# Editing a minibinder against an actinomycete aldolase

The target was an aldolase from Actinomycetes, and the binder was a 65-residue miniprotein.

Target sequence: MKYTRYCRSLLSTPATAVERYAKSHQSGADIAMVDLEDSVPPTRKEEARRLAEEFFALPSAKLARSAVRINSLAGPEGLRDLLAVGRYRVKPDLVLIPMAESARDVQIAAGALGADCPDTEFLAVLETPVGIERAPEVAAAGGRLRGVVFGSADYAFAVGAGLSWEALAYARARVVCAARAAGVEAMDSPLFEVADLAALRHEAGLARELGFSGKIAIHPSQLPLINQTFTPDEALLDRARRVVAAGRETGCAVTVVDGVMVGMPFFEASRRLVDEYGPGPEPTAAP

Starting binder: MELEETESRFRYLLRFFPDGGFADYLIKSGKLRLDPDADDRNIERHYKEFKQLFYEYVLEYWDRS

The site on the target combined nonpolar side chains, including Pro41, Phe157, Phe192 and Ile218, with charged ones, including Arg20, Asp38, Asp154 and Glu193. The starting binder met it mainly through its third helix, with help from its first helix and the following loop. All edits were to the binder, and each round was compared with the best design so far. Both structures and outcomes came from computation, not from experiment.

## Round 1: Leu13→Ile, Asp19→Arg, Val58→Leu

Leu13 grazed target Phe157, and Val58 rested on target Ile218. Asp19 lay against target Glu193 and hydrogen-bonded to the neighboring Val194 backbone.

The edits were predicted to be harmful. Leu58 added contact with target Val194, but Ile13 had no stable partner and Arg19 lost the hydrogen bond, which may have outweighed that gain.

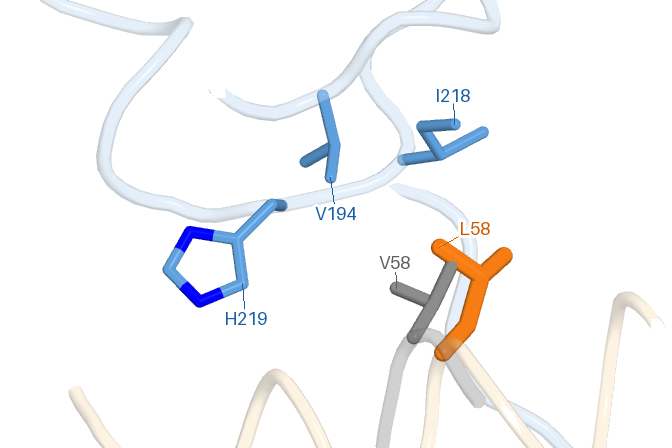
Val58→Leu beside target Val194, Ile218 and His219, with the old side chain gray, the new one orange and target residues blue. In every panel, a dashed line is a polar contact in that particular model; the text counts only contacts that most of the models share.

## Round 2: Glu44→Phe, Tyr55→Glu

In the binder's third helix, Glu44 touched target Phe157, while Tyr55 covered target Asp38 and Ser39.

The modelled interaction got weaker. Phe44 still met Phe157, but Glu55 kept only Ser39. Trading a broad ring for a carboxylate near the acidic Asp38 plausibly cost packing and introduced repulsion.

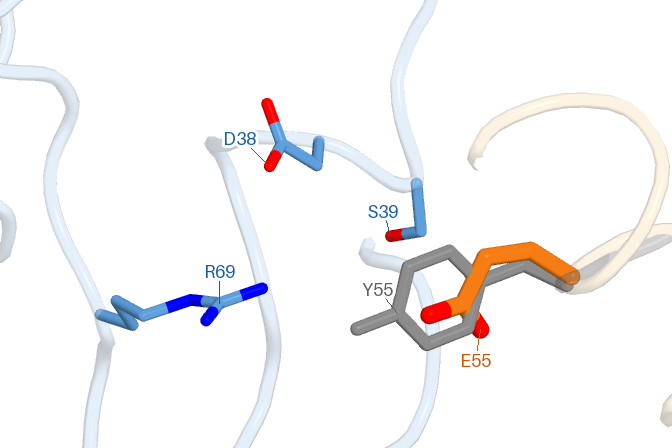
Tyr55→Glu with target Asp38, Ser39 and Arg69.

## Round 3: Gln52→Met, Phe54→Leu

Gln52 leaned on target Pro41, and Phe54 spanned target Phe192 and Ile218.

The calculation strongly disfavored this pair. Met52 retained Pro41, whereas Leu54 reached only Phe192. Leucine is hydrophobic too, but was probably too small to bridge both target side chains.

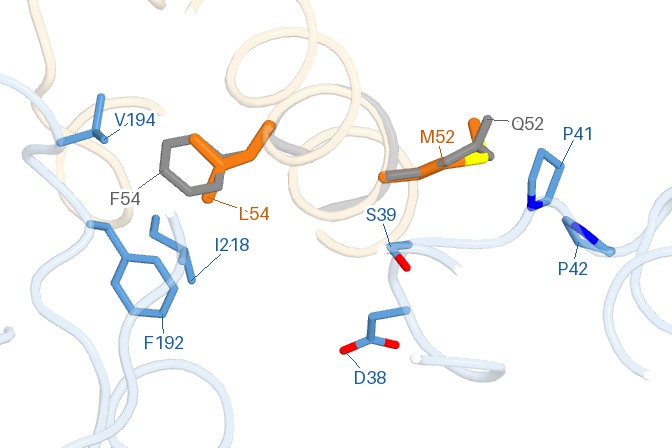
Gln52→Met and Phe54→Leu with target residues including Pro41, Phe192 and Ile218.

## Round 4: Tyr12→Ile, Phe16→Leu, Phe54→Asp

In the first helix, Tyr12 brushed target Phe157, and Phe16 sat against target Ala156 and Phe157. Phe54 contacted target Phe192 and Ile218.

The combination was predicted to be very damaging. The binder could not be placed reliably, so its new contacts were unknown. Removing three rings and putting a charge against a nonpolar patch were plausible causes.

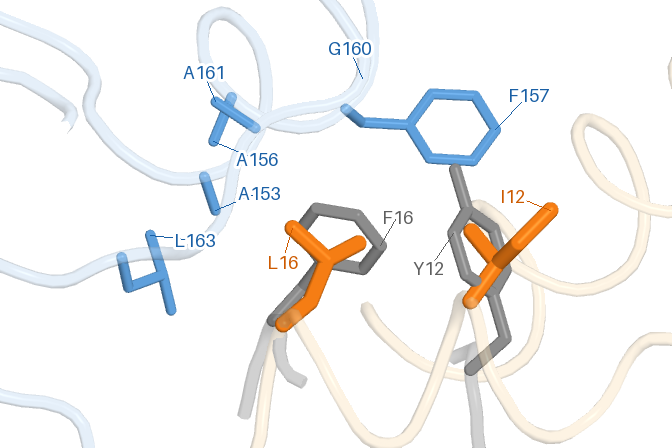
Phe16→Leu and Tyr12→Ile with target residues including Ala156 and Phe157.

## Round 5: Phe16→Tyr, Gln52→Leu, Tyr55→Trp

Phe16 touched target Ala156 and Phe157, Gln52 met target Pro41, and Tyr55 lay over target Asp38 and Ser39.

These edits were expected to enhance affinity, and all three were carried forward. Tyr16 kept the ring's contacts and added a hydrogen bond to the target's Ala161 backbone. Leu52 spread across target Ser39, Val40 and Pro41, while Trp55 reached target Ser12, Pro14, Ser39 and Ile218. The backbone of binder Leu59 also gained a hydrogen bond to target Arg20. Wider packing and added hydrogen bonds probably helped, though no single edit could be credited.

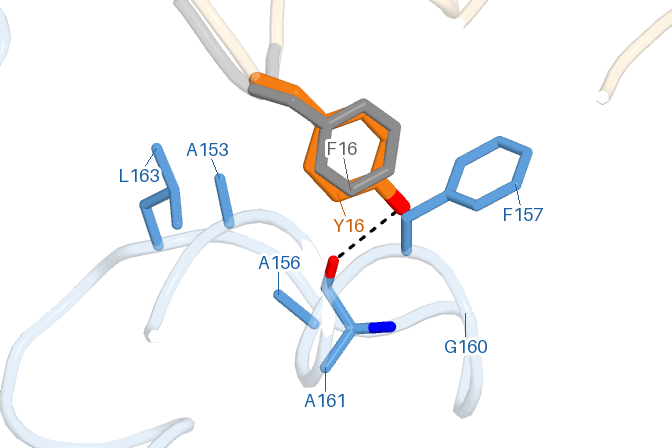
Phe16→Tyr with target residues including Ala156, Phe157 and Ala161.

## Round 6: Tyr16→Ile, Phe54→Ile, Tyr61→Arg

Tyr16 engaged target Ala156, Phe157 and Ala161, and Phe54 bridged target Phe192 and Ile218. Tyr61 rested on target Val194, Ala195 and His219.

The modelled interaction became much weaker. Ile16 touched only target Leu163, and Ile54 scarcely reached Phe192. Arg61 kept Val194 and made a backbone hydrogen bond to His219, apparently too little to replace three aromatic surfaces.

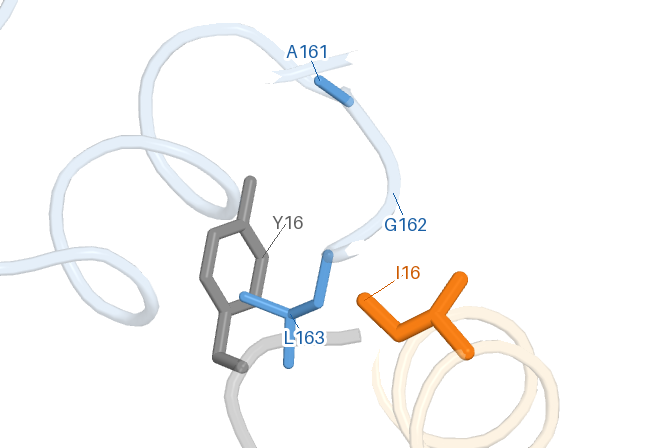
Tyr16→Ile with target Ala161, Gly162 and Leu163, the old binder laid onto the new pose.

## Round 7: Tyr47→Leu, Leu52→His, Trp62→Ser

Tyr47 hydrogen-bonded to target Ala153 and Asp154 and touched target Phe157. Leu52 lined the target's Ser39–Pro41 loop, and Trp62 contacted target Leu11, Arg20, Lys23, His219 and Pro220.

This set was expected to reduce affinity. Leu47 kept only Phe157, and His52 only Pro41. Ser62 hydrogen-bonded to Arg20 and His219, but that seemingly did not repay the lost packing and the tyrosine's hydrogen bonds.

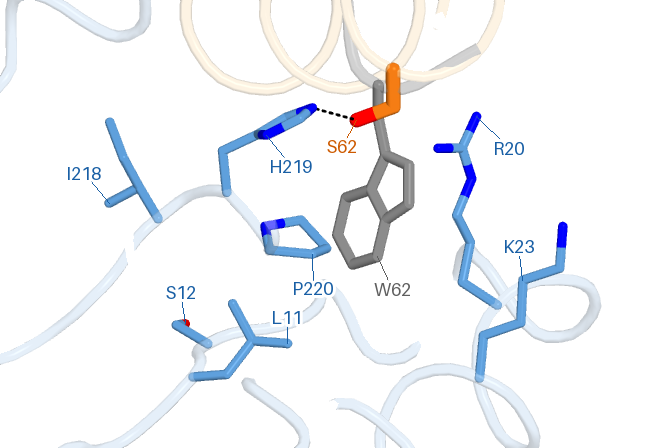
Trp62→Ser with target residues including Arg20, His219 and Pro220.

## Round 8: Glu44→Ala, Lys51→Ile, Phe54→Ile

Lys51 formed salt bridges with target Asp38 and Asp154. Glu44 touched target Phe157, and Phe54 sat on target Phe192 and Ile218.

The edits were predicted to be severely harmful. Ile51 still touched Asp38 but could form neither salt bridge, Ala44 had no lasting contact, and Ile54 merely grazed Phe192. Binder Tyr16 also lost its packing and hydrogen bond, suggesting that the disruption spread.

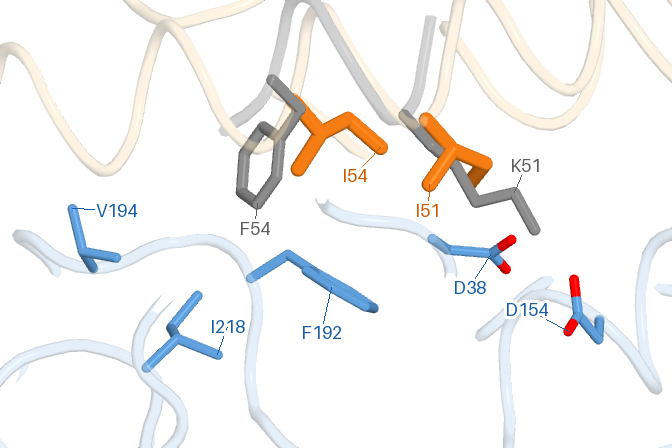
Lys51→Ile and Phe54→Ile with target Asp38, Asp154, Phe192, Val194 and Ile218.

## Round 9: Asp19→Leu, Val58→Met

Asp19 hydrogen-bonded to the target's Val194 backbone, while Val58 touched target Ile218.

The pair was heavily disfavored by the calculation. Met58 reached target Val194, Ile218 and His219, but hydrogen bonds from binder positions 16, 19 and 59 disappeared. As in round 1, extra bulk seemed a poor exchange for well-placed polar contacts.

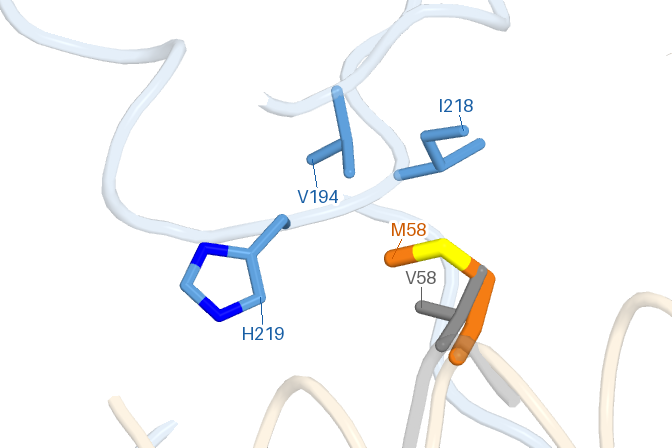
Val58→Met with target Val194, Ile218 and His219.

## Round 10: Ile43→Leu, Leu52→Met, Leu59→Ala

Ile43 touched target Phe157, Leu52 lay along target Ser39–Pro41, and Leu59 met target Pro14 and Ala17.

The edits were predicted to be tolerated, with about the same result, and were not kept. Leu43 retained Phe157, and Met52 only Pro41. Ala59 lost the packing but preserved the backbone hydrogen bond to target Arg20. New contacts from binder Phe17 to target Ala153 and Phe192 may have compensated.

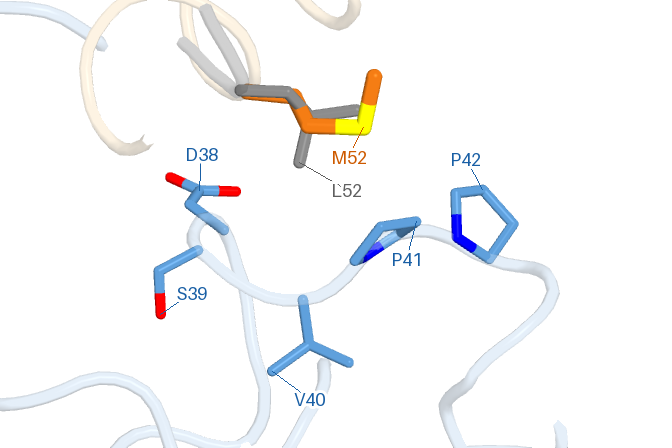
Leu52→Met with target residues Asp38 through Pro42.

## Round 11: Pro18→His, Trp55→Met, Val58→Tyr

The loop residue Pro18 nestled against target Leu163, Phe192 and Glu193. Trp55 covered target Ser12, Pro14 and Ser39, and shared target Ile218 with Val58.

Together the edits were expected to reduce affinity sharply. No dependable model of the complex emerged, so contacts could not explain why. Lost tryptophan surface and crowding at position 58 were possibilities.

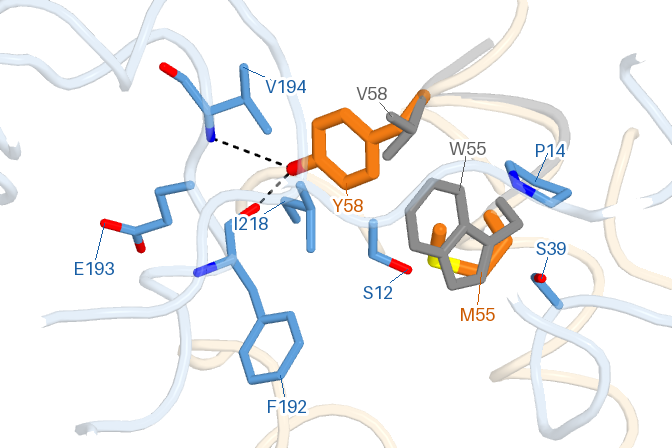
Trp55→Met and Val58→Tyr with target residues including Pro14, Ser39 and Ile218.

## Round 12: Asp19→Tyr, Ile43→Tyr, Lys51→Asn

Asp19 bonded to the target's Val194 backbone, Ile43 contacted target Phe157, and Lys51 paired with target Asp38 and Asp154.

The modelled interaction weakened greatly. Tyr19 lay against target Phe192 without the hydrogen bond, while Tyr43 and Asn51 hardly reached the target. Binder Lys48 picked up a salt bridge to Asp38, probably an incomplete substitute for a lysine serving both aspartates.

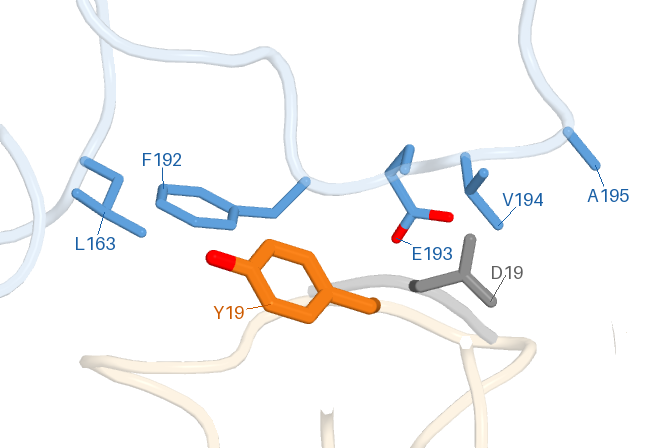
Asp19→Tyr with target residues including Phe192, Glu193 and Val194.

## Round 13: Pro18→Asp, Leu52→Val

Pro18 touched target Leu163, Phe192 and Glu193, and Leu52 spanned target Ser39–Pro41.

The calculation disfavored the pair. Asp18 brought a negative charge close to Glu193, and the shorter Val52 reached only Pro41. Repulsion and reduced packing could both have contributed.

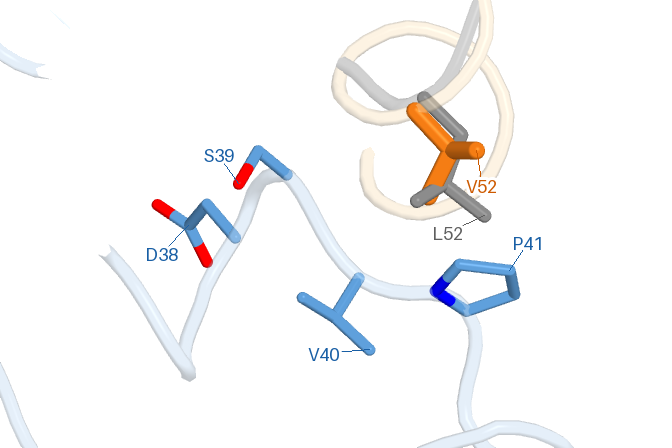
Leu52→Val with target Asp38, Ser39, Val40 and Pro41.

## Round 14: Arg9→Asn, Glu49→Val

Neither Arg9, in the first helix, nor Glu49, in the third, touched the target consistently.

The edits were predicted to be advantageous, and both joined the best design so far. Asn9 and Val49 made no stable target contacts either, so the interface offered no explanation. An indirect effect on the binder's fold was conceivable.

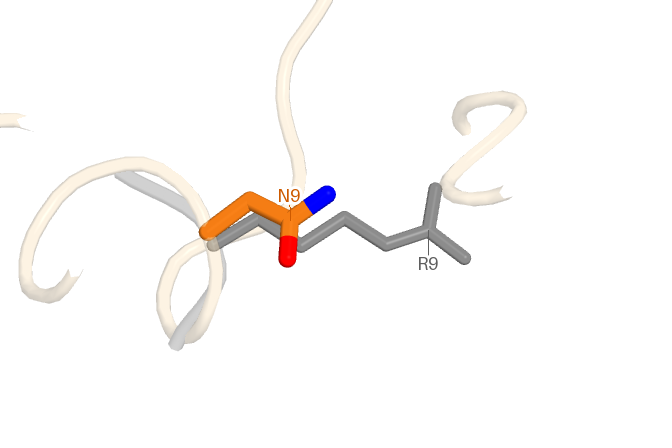
Arg9→Asn, with no target residue close enough to be drawn.

## Round 15: Tyr16→Thr, Glu44→Asp, Leu52→Lys

Tyr16 lay against target Ala156, Phe157 and Ala161, hydrogen-bonding to the last. Glu44 also touched Phe157, and Leu52 covered target Ser39–Pro41.

This combination was predicted to be highly damaging. Asp44 kept Phe157, but Lys52 held only Pro41, and Thr16 just skimmed the target. Despite its hydroxyl, threonine was probably too short to stand in for tyrosine.

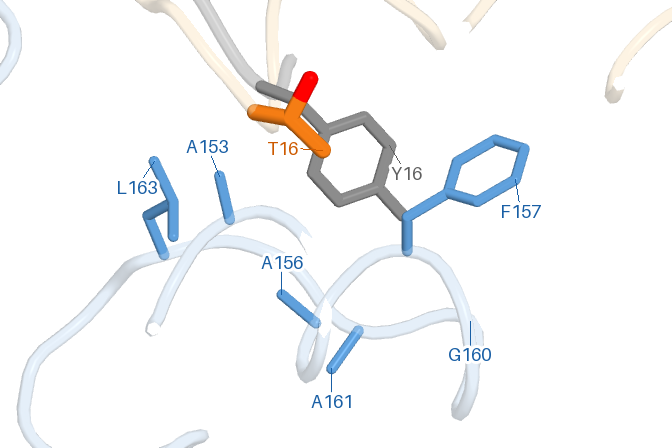
Tyr16→Thr with target residues including Ala156, Phe157 and Ala161.

## Round 16: Arg33→Lys, Ser65→His

Arg33, in a binder strand, had no persistent target contact, and the terminal Ser65 brushed target His219.

The modelled interaction grew weaker. Lys33 likewise had no partner, and His65 still only brushed His219. Small packing shifts elsewhere did not clearly account for the result.

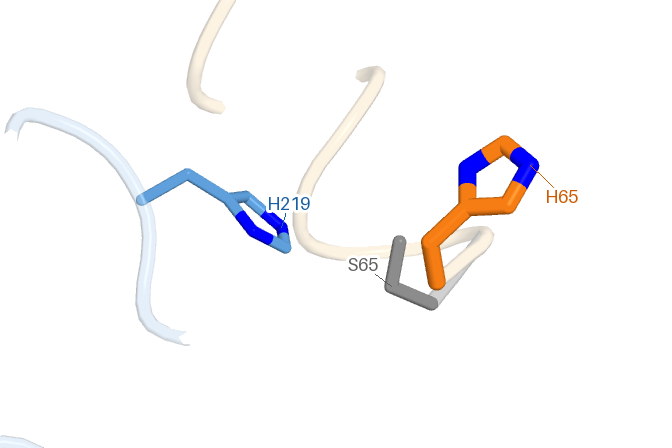
Ser65→His beside target His219.

## The resulting design

The best design overall came from round 14 and carried Arg9→Asn, Phe16→Tyr, Glu49→Val, Gln52→Leu and Tyr55→Trp. The calculation strongly favored it over the start, and its interface was predicted with confidence.

Final binder: MELEETESNFRYLLRYFPDGGFADYLIKSGKLRLDPDADDRNIERHYKVFKLLFWEYVLEYWDRS

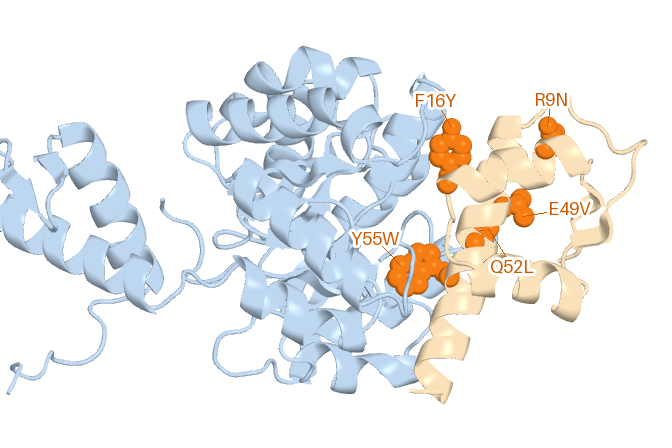
The whole final complex, with the target pale blue, the binder pale orange and side chains that differ from the start as orange spheres.

## What this target wants from a binder

Because edits always came in groups, preferences at single positions remained inferences. The predictions favored an aromatic framework on the binder: Tyr16 against target Phe157 and Ala161, Phe54 across target Phe192 and Ile218, Trp55 between target Pro14, Ser39 and Ile218, and Tyr61 and Trp62 around target His219. Nonpolar Pro18, Leu52 and a compact Val58 filled in around these rings.

They also favored specific polar partners: Asp19 for the target's Val194 backbone, Tyr47 for target Ala153 and Asp154, and a positive Lys51 between target Asp38 and Asp154. Binder positions 43, 52 and 59 accepted one set of nonpolar alternatives.

The changes to avoid, according to the predictions, were removing the rings at binder positions 16 or 54, neutralizing Lys51, replacing Asp19, enlarging Val58, and introducing acidic side chains at positions 18 or 55, near the target's own carboxylates.